Tuning an antibody against a GIY-YIG domain-containing protein

The surface this antibody covers is mostly one helix and the loops beside it, on a GIY-YIG domain-containing protein from the Terrabacteria group. Exposed valine and leucine side chains form a hydrophobic patch along the helix, bordered by aspartates, glutamates and a few basic residues. All structures and effects described here come from computation, not from experiment.

Target sequence: MNDQVRRKELRAQYKQTHPEAGVYRIINHENSKVLLSSSPNLASVRNRLAFAKSTNSPGALDQRLRDDIRRFGIDAFSLEILEVLETKPEMTPAEIRDDLAVLEELWRERQDPLLLY

Starting antibody Fv: VH: DVQLQESGPSLVKPSQTLSLTCSVTGDSITSGFISWIRKFPGNRLEYMGYVFYREIHFYNPSLKSRISITRDTSKNQYYLDLNSVTTEDTATYYCANRNLDYWGQGTLVTVSA VL: DIVLTQSPATLSVTPGNSVSLSCRASQSVEKILHWYQQKSHESPRLLIKYASTLMSGIPSRFSGSGSGTDFTLSINSVETEDFGMYFCQQALSLLRTFGGGTKLEIK

The predicted pose of the binder on its target:
């Protein structure tokens, strides 16, 4: 087995075992306001929102949403993934966070600023 | 004060690689972010992708296996490479900034045998 | 991909008259819809951002409206320098897409 085949197998295993990083929005459907953010683990964001909905307990969610969750209820909110950051096994967590911050800023300019949390 | 200028060959043969350069002067508006857009005969515009910061990029999925967008920060130049071209890649190619409010003049590339 | 459909494809108008150009999206783009003008042998020029925000230096006879899937660019009292191509463009999705354009020409 040559090194190219082995490297392909390692990259495939890496993708299967590592969560996707990216930029996302949490949308309040009652007033169209959005929270724009990024995460090195989009699955974790998904799970936190699902947990908050199943338990009616928003404590793990961003504080900027708290008042409107209380006012409109957690079921008014949904998650939208805007862009997945391509990561490689050699990237450090700091590099991933730096790239996410850059992508988040690019996406902020594509949002209606009057509707951002 | 900011100028973007595309350069490269005006004629490319099928199956070859189309390679273009975007040269940027007055760099504060681009901040290292360049998009490539092309306009086909018949006036259809297509966003091709971007490059920004280190190696962050995005490619139109319709072009994904054929396109590469890169940069040389020392020269303030940005590159488009499109592999395995066909006559359907005949278009005017533009580079533009992040918000698509500053565009180069465009360069017509004809793909012909 | 979000498809933007512009109509009509060609619009003939006598200077001084008013026109409306339509852009329809295959799914909601909220208000993240922009309008460009392109005259012959020129690069596209951004006229309107976010459906209705007029860019600095663009004459007030241009206006935009709409949200979701239906958008309109209006030109009140068309002038001779207004003839050319008009494109809508959405930036809600990662892949930006453009409409097929409307050609505004002298009647």
């Amino acid at each position: 087995m040559n090194d190219q085949v082995r490297r392909k197998e390692l990259r495939a295993q890496y993708k299967q075992t590592h969560p996707e990083a990216g930029v996302y929005r949490i949308i309040n459907h009652e007033n169209s306001k959005v929270l724009l953010s990024s995460s090195p683990n989009l699955a974790s964001v998904r799970n936190r929102l699902a947990f908050a909905k199943s338990t009616n307990s928003p404590g793990a969610l961003d504080q900027r949403l708290r008042d409107d969750i209380r006012r409109f209820g957690i079921d008014a909110f949904s998650l939208e993934i805007l862009e997945v950051l391509e990561t490689k096994p050699e990237m450090t967590p700091a590099e991933i966070r730096d790239d996410l911050a850059v992508l988040e800023e690019l996406w902020r300019e594509r949002q209606d600023p009057l509707l951002l949390y | 004060d900011v100028q973007l200028q595309e350069s490269g060959p005006s004629l490319v043969k099928p199956s070859q690689t189309l390679s273009l350069t975007c040269s940027v002067t007055g760099d504060s508006i681009t901040s290292g972010f360049i998009s490539w857009i092309r306009k086909f005969p018949g006036n259809r515009l297509e966003y091709m992708g971007y490059v920004f910061y280190r190696e962050i990029h995005f490619y139109n999925p319709s072009l994904k296996s054929r396109i590469s967008i890169t940069r040389d920060t020392s020269k303030n130049q940005y590159y488009l490479d499109l592999n395995s071209v066909t006559t359907e890649d005949t278009a005017t190619y533009y580079c533009a900034n992040r918000n698509l409010d500053y565009w180069g003049q465009g360069t017509l590339v004809t793909v012909s045998a | 991909d979000i498809v933007l459909t512009q109509s009509p494809a060609t619009l003939s108008v006598t200077p001084g008259n008013s026109v409306s150009l339509s852009c329809r999206a295959s799914q909601s783009v909220e208000k993240i819809l922009h309008w460009y003008q392109q005259k012959s042998h020129e690069s596209p020029r951004l006229l309107i951002k976010y459906a209705s925000t007029l860019m600095s230096g663009i004459p007030s006879r241009f206006s935009g409206s709409g949200s979701g899937t239906d958008f309109t660019l209006s030109i009140n009292s068309v002038e001779t320098e207004d003839f050319g191509m008009y494109f809508c463009q959405q930036a809600l999705s990662l892949l930006r897409t453009f409409g097929g354009g409307t050609k505004l020409e002298i009647k």

H: marks heavy-chain residues, L: marks light-chain residues, and target residues have no prefix. Numbering is sequential along each chain and follows no standard antibody scheme.

In the starting model, H:F33 in CDR-H1 and H:F52, H:Y53 and H:I56 in CDR-H2 cover the patch formed by V102, L103 and L106. Around it, salt bridges join H:R54 to D99, H:E55 to K88, H:R98 to E109 and L:E30 to R25, while CDR-L3 makes backbone hydrogen bonds to R110. Each variant is built on the best design so far, initially this one.

Variant 1. Scoring H:F33Y, H:Y50N, H:I56L and L:E30L together predicts poorer binding, so the starting design stays. Leucine cannot keep the salt bridge from L:E30 to R25, and asparagine may be too short to replace the hydrogen bond from H:Y50 to E83. The variant cannot be placed reliably on the target, so these explanations are inferred from the old contacts.

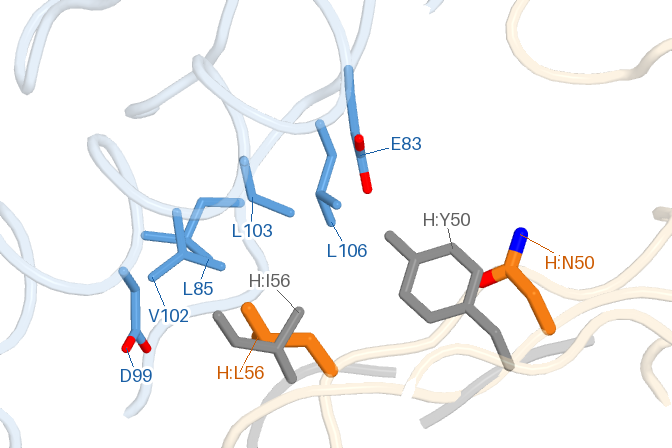
H:I56L and H:Y50N near E83, V102, L103 and L106, with old side chains in gray, new ones in orange and target residues in blue. In every panel, a dashed line is a polar contact in that particular model; the discussion ignores those that don't recur across predictions.

Variant 2. The form carrying H:I56L, L:I32Y, L:A91T and L:S93Q is predicted to grip the target far less tightly and is dropped. Originally, H:I56 rests against D99, V102 and L103, L:I32 touches Q111, and L:A91 and L:S93 make backbone hydrogen bonds to R110. Larger light-chain side chains might crowd this end of the helix, although the new geometry is uncertain.

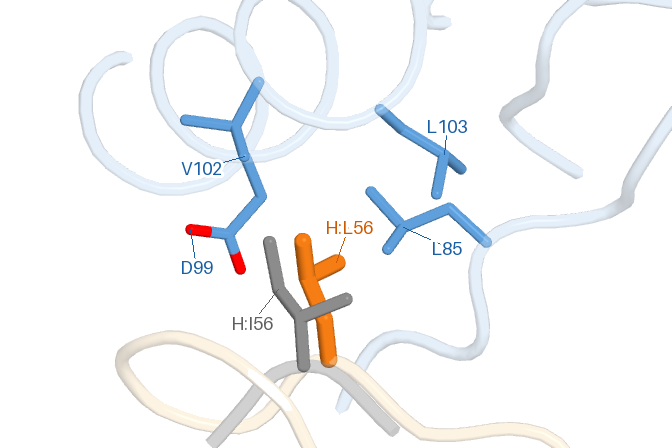
H:I56L beside L85, D99, V102 and L103.

Variant 3. Between the best design so far and the variant with H:Y50M, H:F52Y, L:I32P and L:A91P, the predicted better binder is the existing design, by a wide margin. Methionine lacks the hydroxyl that H:Y50 offers E83, and prolines could distort the loops facing Q111 and R110. With no dependable model of the complex, these effects cannot be separated from the change at H:F52, which lies over V102 and L106.

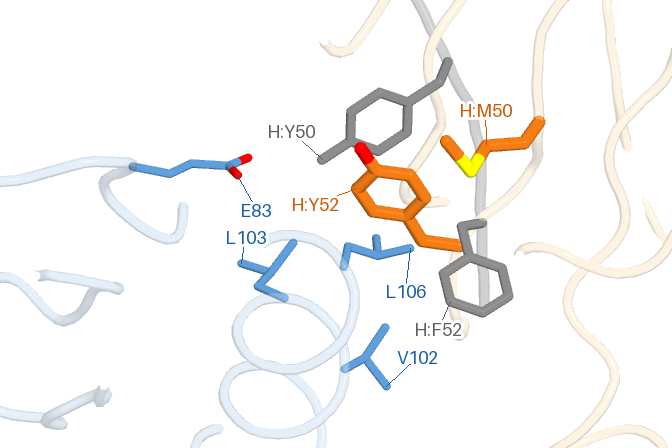
H:F52Y and H:Y50M with E83, V102, L103 and L106.

Variant 4. Relative to the best design so far, H:R54H with L:L92Q is expected to bind far worse, and neither mutation is kept. H:R54 lies against E95 and pairs with D99, whereas L:L92 only grazes R25 and W107. The new contacts are unknown, but histidine is shorter than arginine and mostly neutral, making the lost salt bridge a plausible cause.

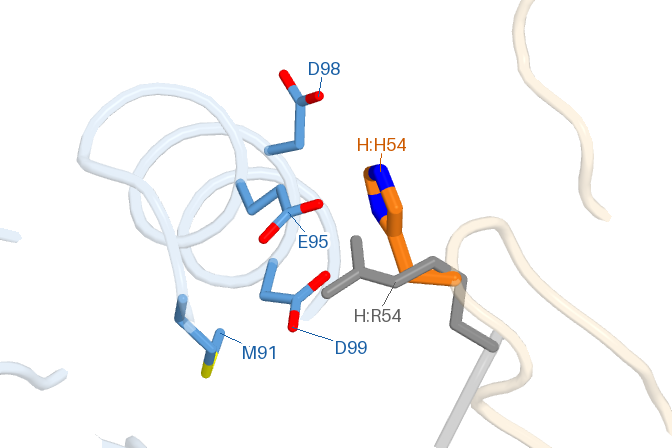
H:R54H among M91, E95, D98 and D99.

Variant 5. For H:R54I alone, the computed consequence for complex formation is a large loss, so arginine stays. This single mutation shows that the position matters in its own right. No trustworthy placement emerges, but isoleucine cannot pair with D99, and this acidic stretch probably favors a long, positively charged side chain.

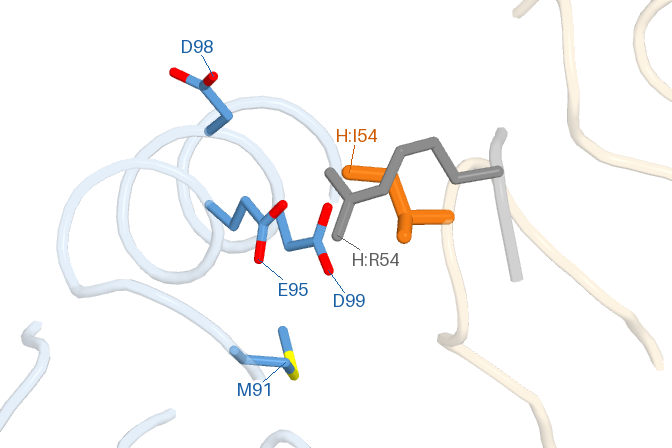
H:R54I facing M91, E95, D98 and D99.

Variant 6. Evaluating H:I56V with L:Y50L predicts much poorer binding, and the pair is discarded. Valine offers less bulk to V102 and L103, while leucine cannot reproduce the hydrogen bond from L:Y50, in CDR-L2, to the backbone of E109. Either change could be responsible, and the variant's position on the target remains unresolved.

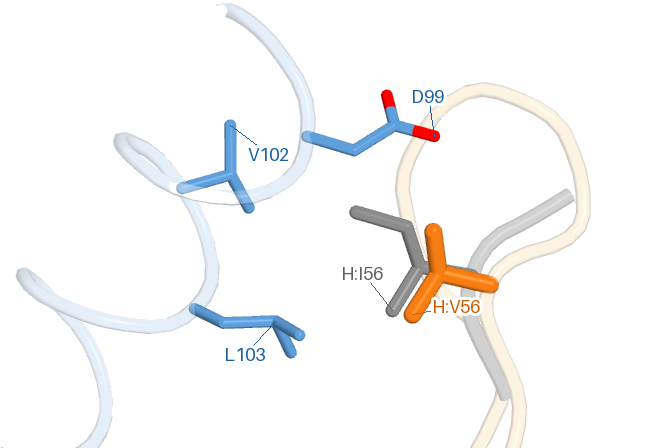
H:I56V next to D99, V102 and L103.

Variant 7. With H:R54F, H:I56D, L:L92W and L:R96W, the binder's modelled grip is far weaker, so nothing carries forward. Replacing L:R96 removes a positive charge close to R110, which could help in principle. However, the variant also gives up the H:R54 salt bridge and puts a carboxylate where H:I56 meets D99 and the hydrophobic patch. Repulsion and buried charge are plausible costs, though no reliable structure confirms them.

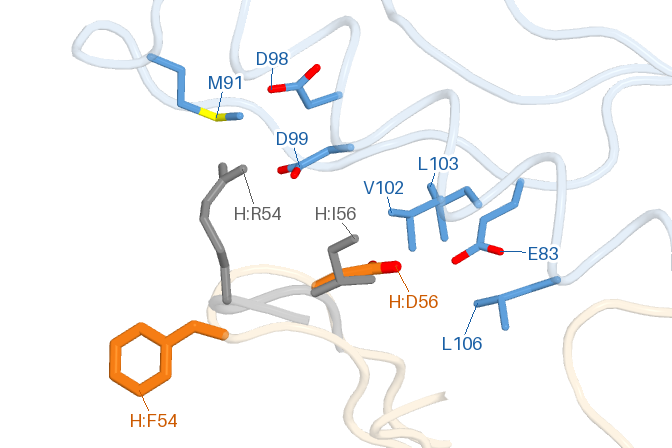
H:I56D and H:R54F, laid onto the earlier design's pose, near D98, D99, V102 and L103.

Variant 8. Of the best design so far and its L:E30I variant, the predicted better binder is the existing design. The new contacts are uncertain, but isoleucine cannot form the salt bridge that links this CDR-L1 position to R25. Losing that charge pair probably explains the result and may also contribute to variant 1.

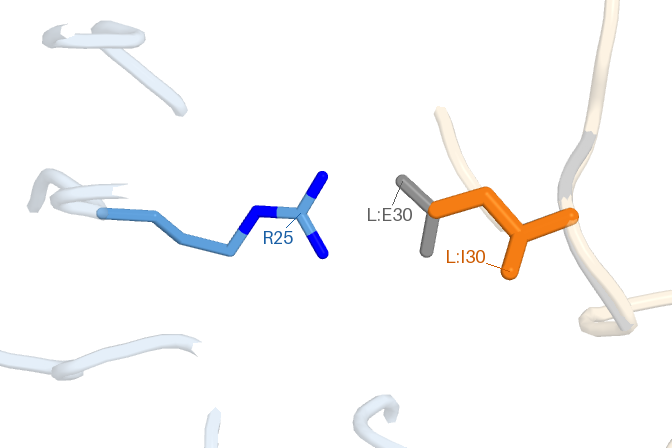
L:E30I opposite R25, with the variant laid onto the earlier design's pose.

Variant 9. Compared with the best design so far, the combination of H:I56G, H:R98H, L:A91T and L:S93Q is expected to bind far worse and is set aside. H:R98, in CDR-H3, both leans on L106 and pairs with E109, a double role that histidine is unlikely to fill. Glycine also strips away the packing supplied by H:I56. The modelled complex is too uncertain to divide the blame.

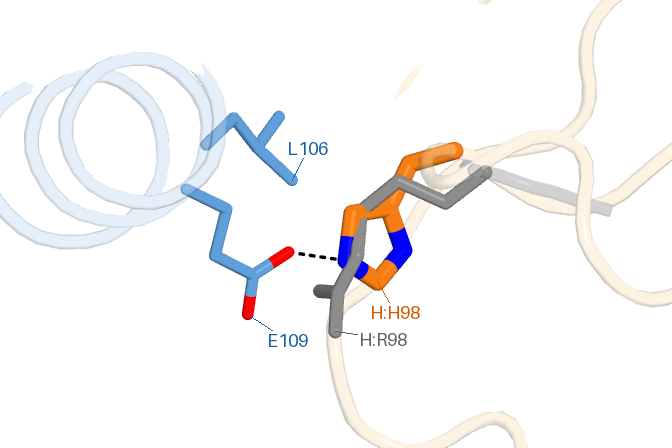
H:R98H beside L106 and E109.

Variant 10. The computed effect of H:R98L with L:E30G on complex formation is a large loss, leaving the starting design in place. Leucine might still touch L106, but the salt bridges to E109 and R25 are no longer possible. Hydrophobic contact seems a poor substitute here, although the binding mode is unclear and H:R98L is not tested alone.

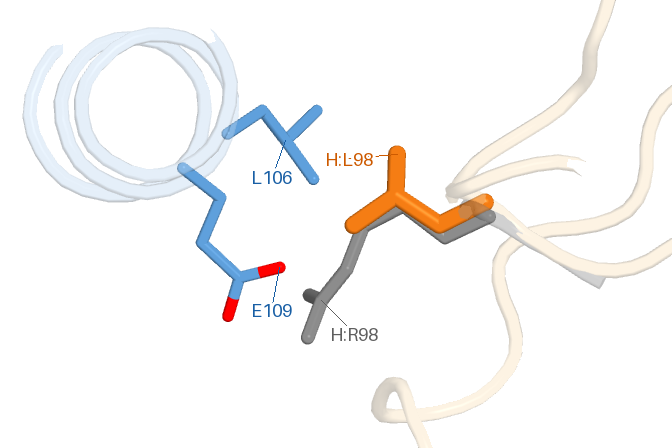
H:R98L near L106 and E109, with the variant laid onto the earlier design's pose.

Variant 11. Scoring H:I56H with L:Y50S predicts poorer binding, so both are left behind. Histidine brings a polar ring to the site facing V102 and L103, and serine's hydroxyl probably cannot reach the E109 backbone as tyrosine's does. Both readings rest on the starting contacts, since the variant has no well-defined placement.

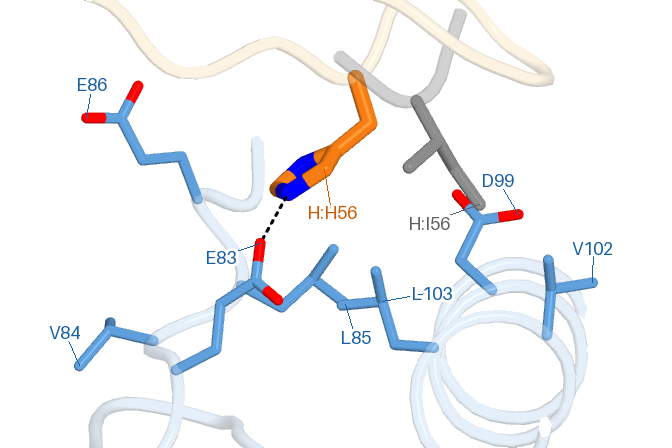
H:I56H surrounded by E83, L85, E86, D99, V102 and L103.

Variant 12. The form with H:F52Y, H:E55M, H:N99S and L:L94S is predicted to grip the target far more tightly and becomes the best design so far. H:M55 trades the salt bridge with K88 for packing against E86 and K88, whose aliphatic stems may suit a flexible, nonpolar side chain. L:S94 gives up leucine's contacts with E83 and W107 but still hydrogen-bonds to R110. H:Y52 keeps V102 and releases L106, while H:S99, like the asparagine before it, only brushes E109. Elsewhere, H:Y50 moves from E83 to L106, H:R54 gains packing against D99 and L:K31 meets D112, while H:Y53 leaves V102 and H:I56 leaves L103. The interface appears to resettle as a whole, and no single mutation can take the credit. H:F52Y also occurs in variant 3, so a losing combination need not rule out each of its members.

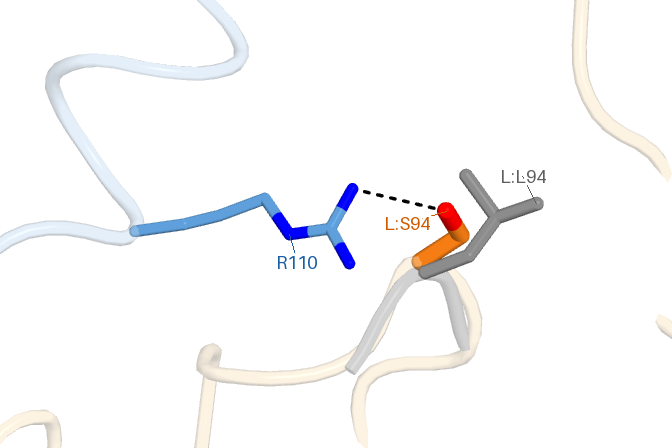
L:L94S beside R110, with the old binder laid onto the new pose.

Variant 13. Between the best design so far and the variant adding H:F33L and L:A91G, the predicted better binder is the variant, and both mutations carry forward. H:L33 sits against L106 as phenylalanine does, and L:G91, like alanine in the preceding design, makes only glancing contact with R110. Both residues become smaller, but the contacts do not explain the gain.

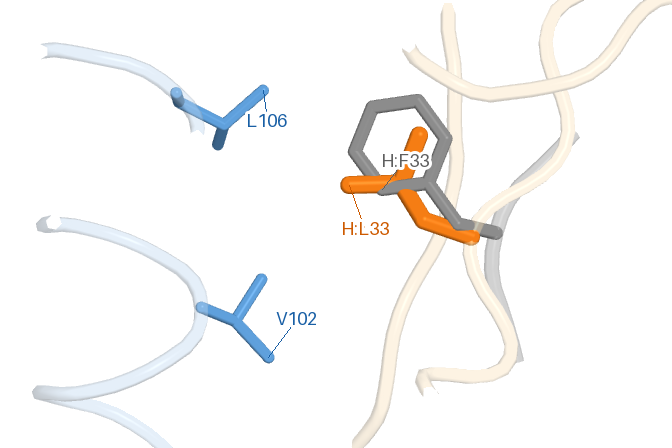
H:F33L with V102 and L106.

Variant 14. Relative to the best design so far, the set H:Y52L, H:S99N, L:Y50R and L:L92E is expected to bind far worse and is rejected. It removes the H:Y52 ring from V102 and replaces L:Y50, which hydrogen-bonds to the E109 backbone and rests against E109 and P113. It also adds a charge at L:L92, now a backbone partner of R110. The new arrangement is uncertain, but lost aromatic packing may outweigh any attraction between arginine and the acidic surface.

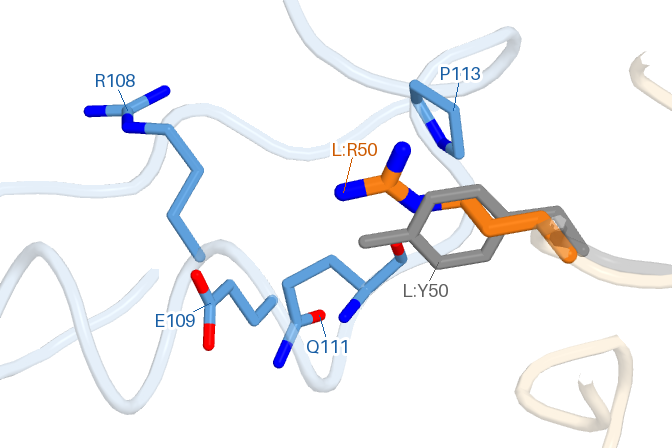
L:Y50R, laid onto the earlier design's pose, near R108, E109, Q111 and P113.

Variant 15. For H:Y53S alone, the computed consequence for complex formation is a gain, and the mutation is kept. Tyrosine here only skims D99, whereas serine hydrogen-bonds to it. H:Y52 gains a hydrogen bond and packing with D98, and H:R54 leaves M91 and E95 for a salt bridge with E90. A small polar side chain probably lets CDR-H2 fit the acidic end of the helix more closely.

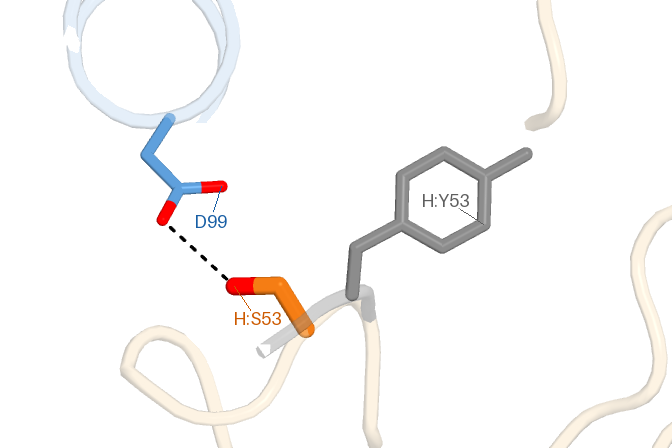
H:Y53S next to D99.

The best design overall is variant 15, which carries H:F33L, H:F52Y, H:Y53S, H:E55M, H:N99S, L:A91G and L:L94S. Its interface is modelled with confidence, and it is predicted to bind far better than the starting antibody.

Final sequence: VH: DVQLQESGPSLVKPSQTLSLTCSVTGDSITSGLISWIRKFPGNRLEYMGYVYSRMIHFYNPSLKSRISITRDTSKNQYYLDLNSVTTEDTATYYCANRSLDYWGQGTLVTVSA VL: DIVLTQSPATLSVTPGNSVSLSCRASQSVEKILHWYQQKSHESPRLLIKYASTLMSGIPSRFSGSGSGTDFTLSINSVETEDFGMYFCQQGLSSLRTFGGGTKLEIK

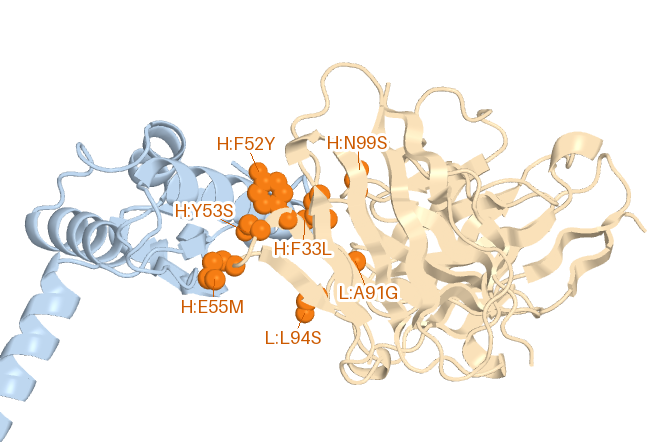
The whole final complex, with the target in pale blue, the binder in pale orange and side chains that differ from the start as orange spheres.

The predictions favor a binder that covers the hydrophobic patch with nonpolar or aromatic side chains: H:L33 and H:Y50 on L106, H:Y52 on V102, and H:I56 on L103 and nearby L85. H:M55 extends this packing to E86, K88 and M91. Along the acidic border, they favor hydroxyl groups at H:Y52 and H:S53 for D98 and D99, and long positive side chains, with H:R54 reaching E90 and both H:R98 and L:R96 pairing with E109. At the end of the helix, L:Y50 holds the E109 backbone and P113, L:I32 lies against R110 and Q111, and L:L92 makes a backbone hydrogen bond to R110.

The firmest guidance comes from single mutations, where the predictions favor keeping H:R54, using the small H:S53, and keeping L:E30, although its starting salt bridge is not among the final contacts. More tentatively, since these changes occur only in combinations, they disfavor replacing H:I56, H:R98 or L:Y50, and putting prolines into the light-chain contact loops.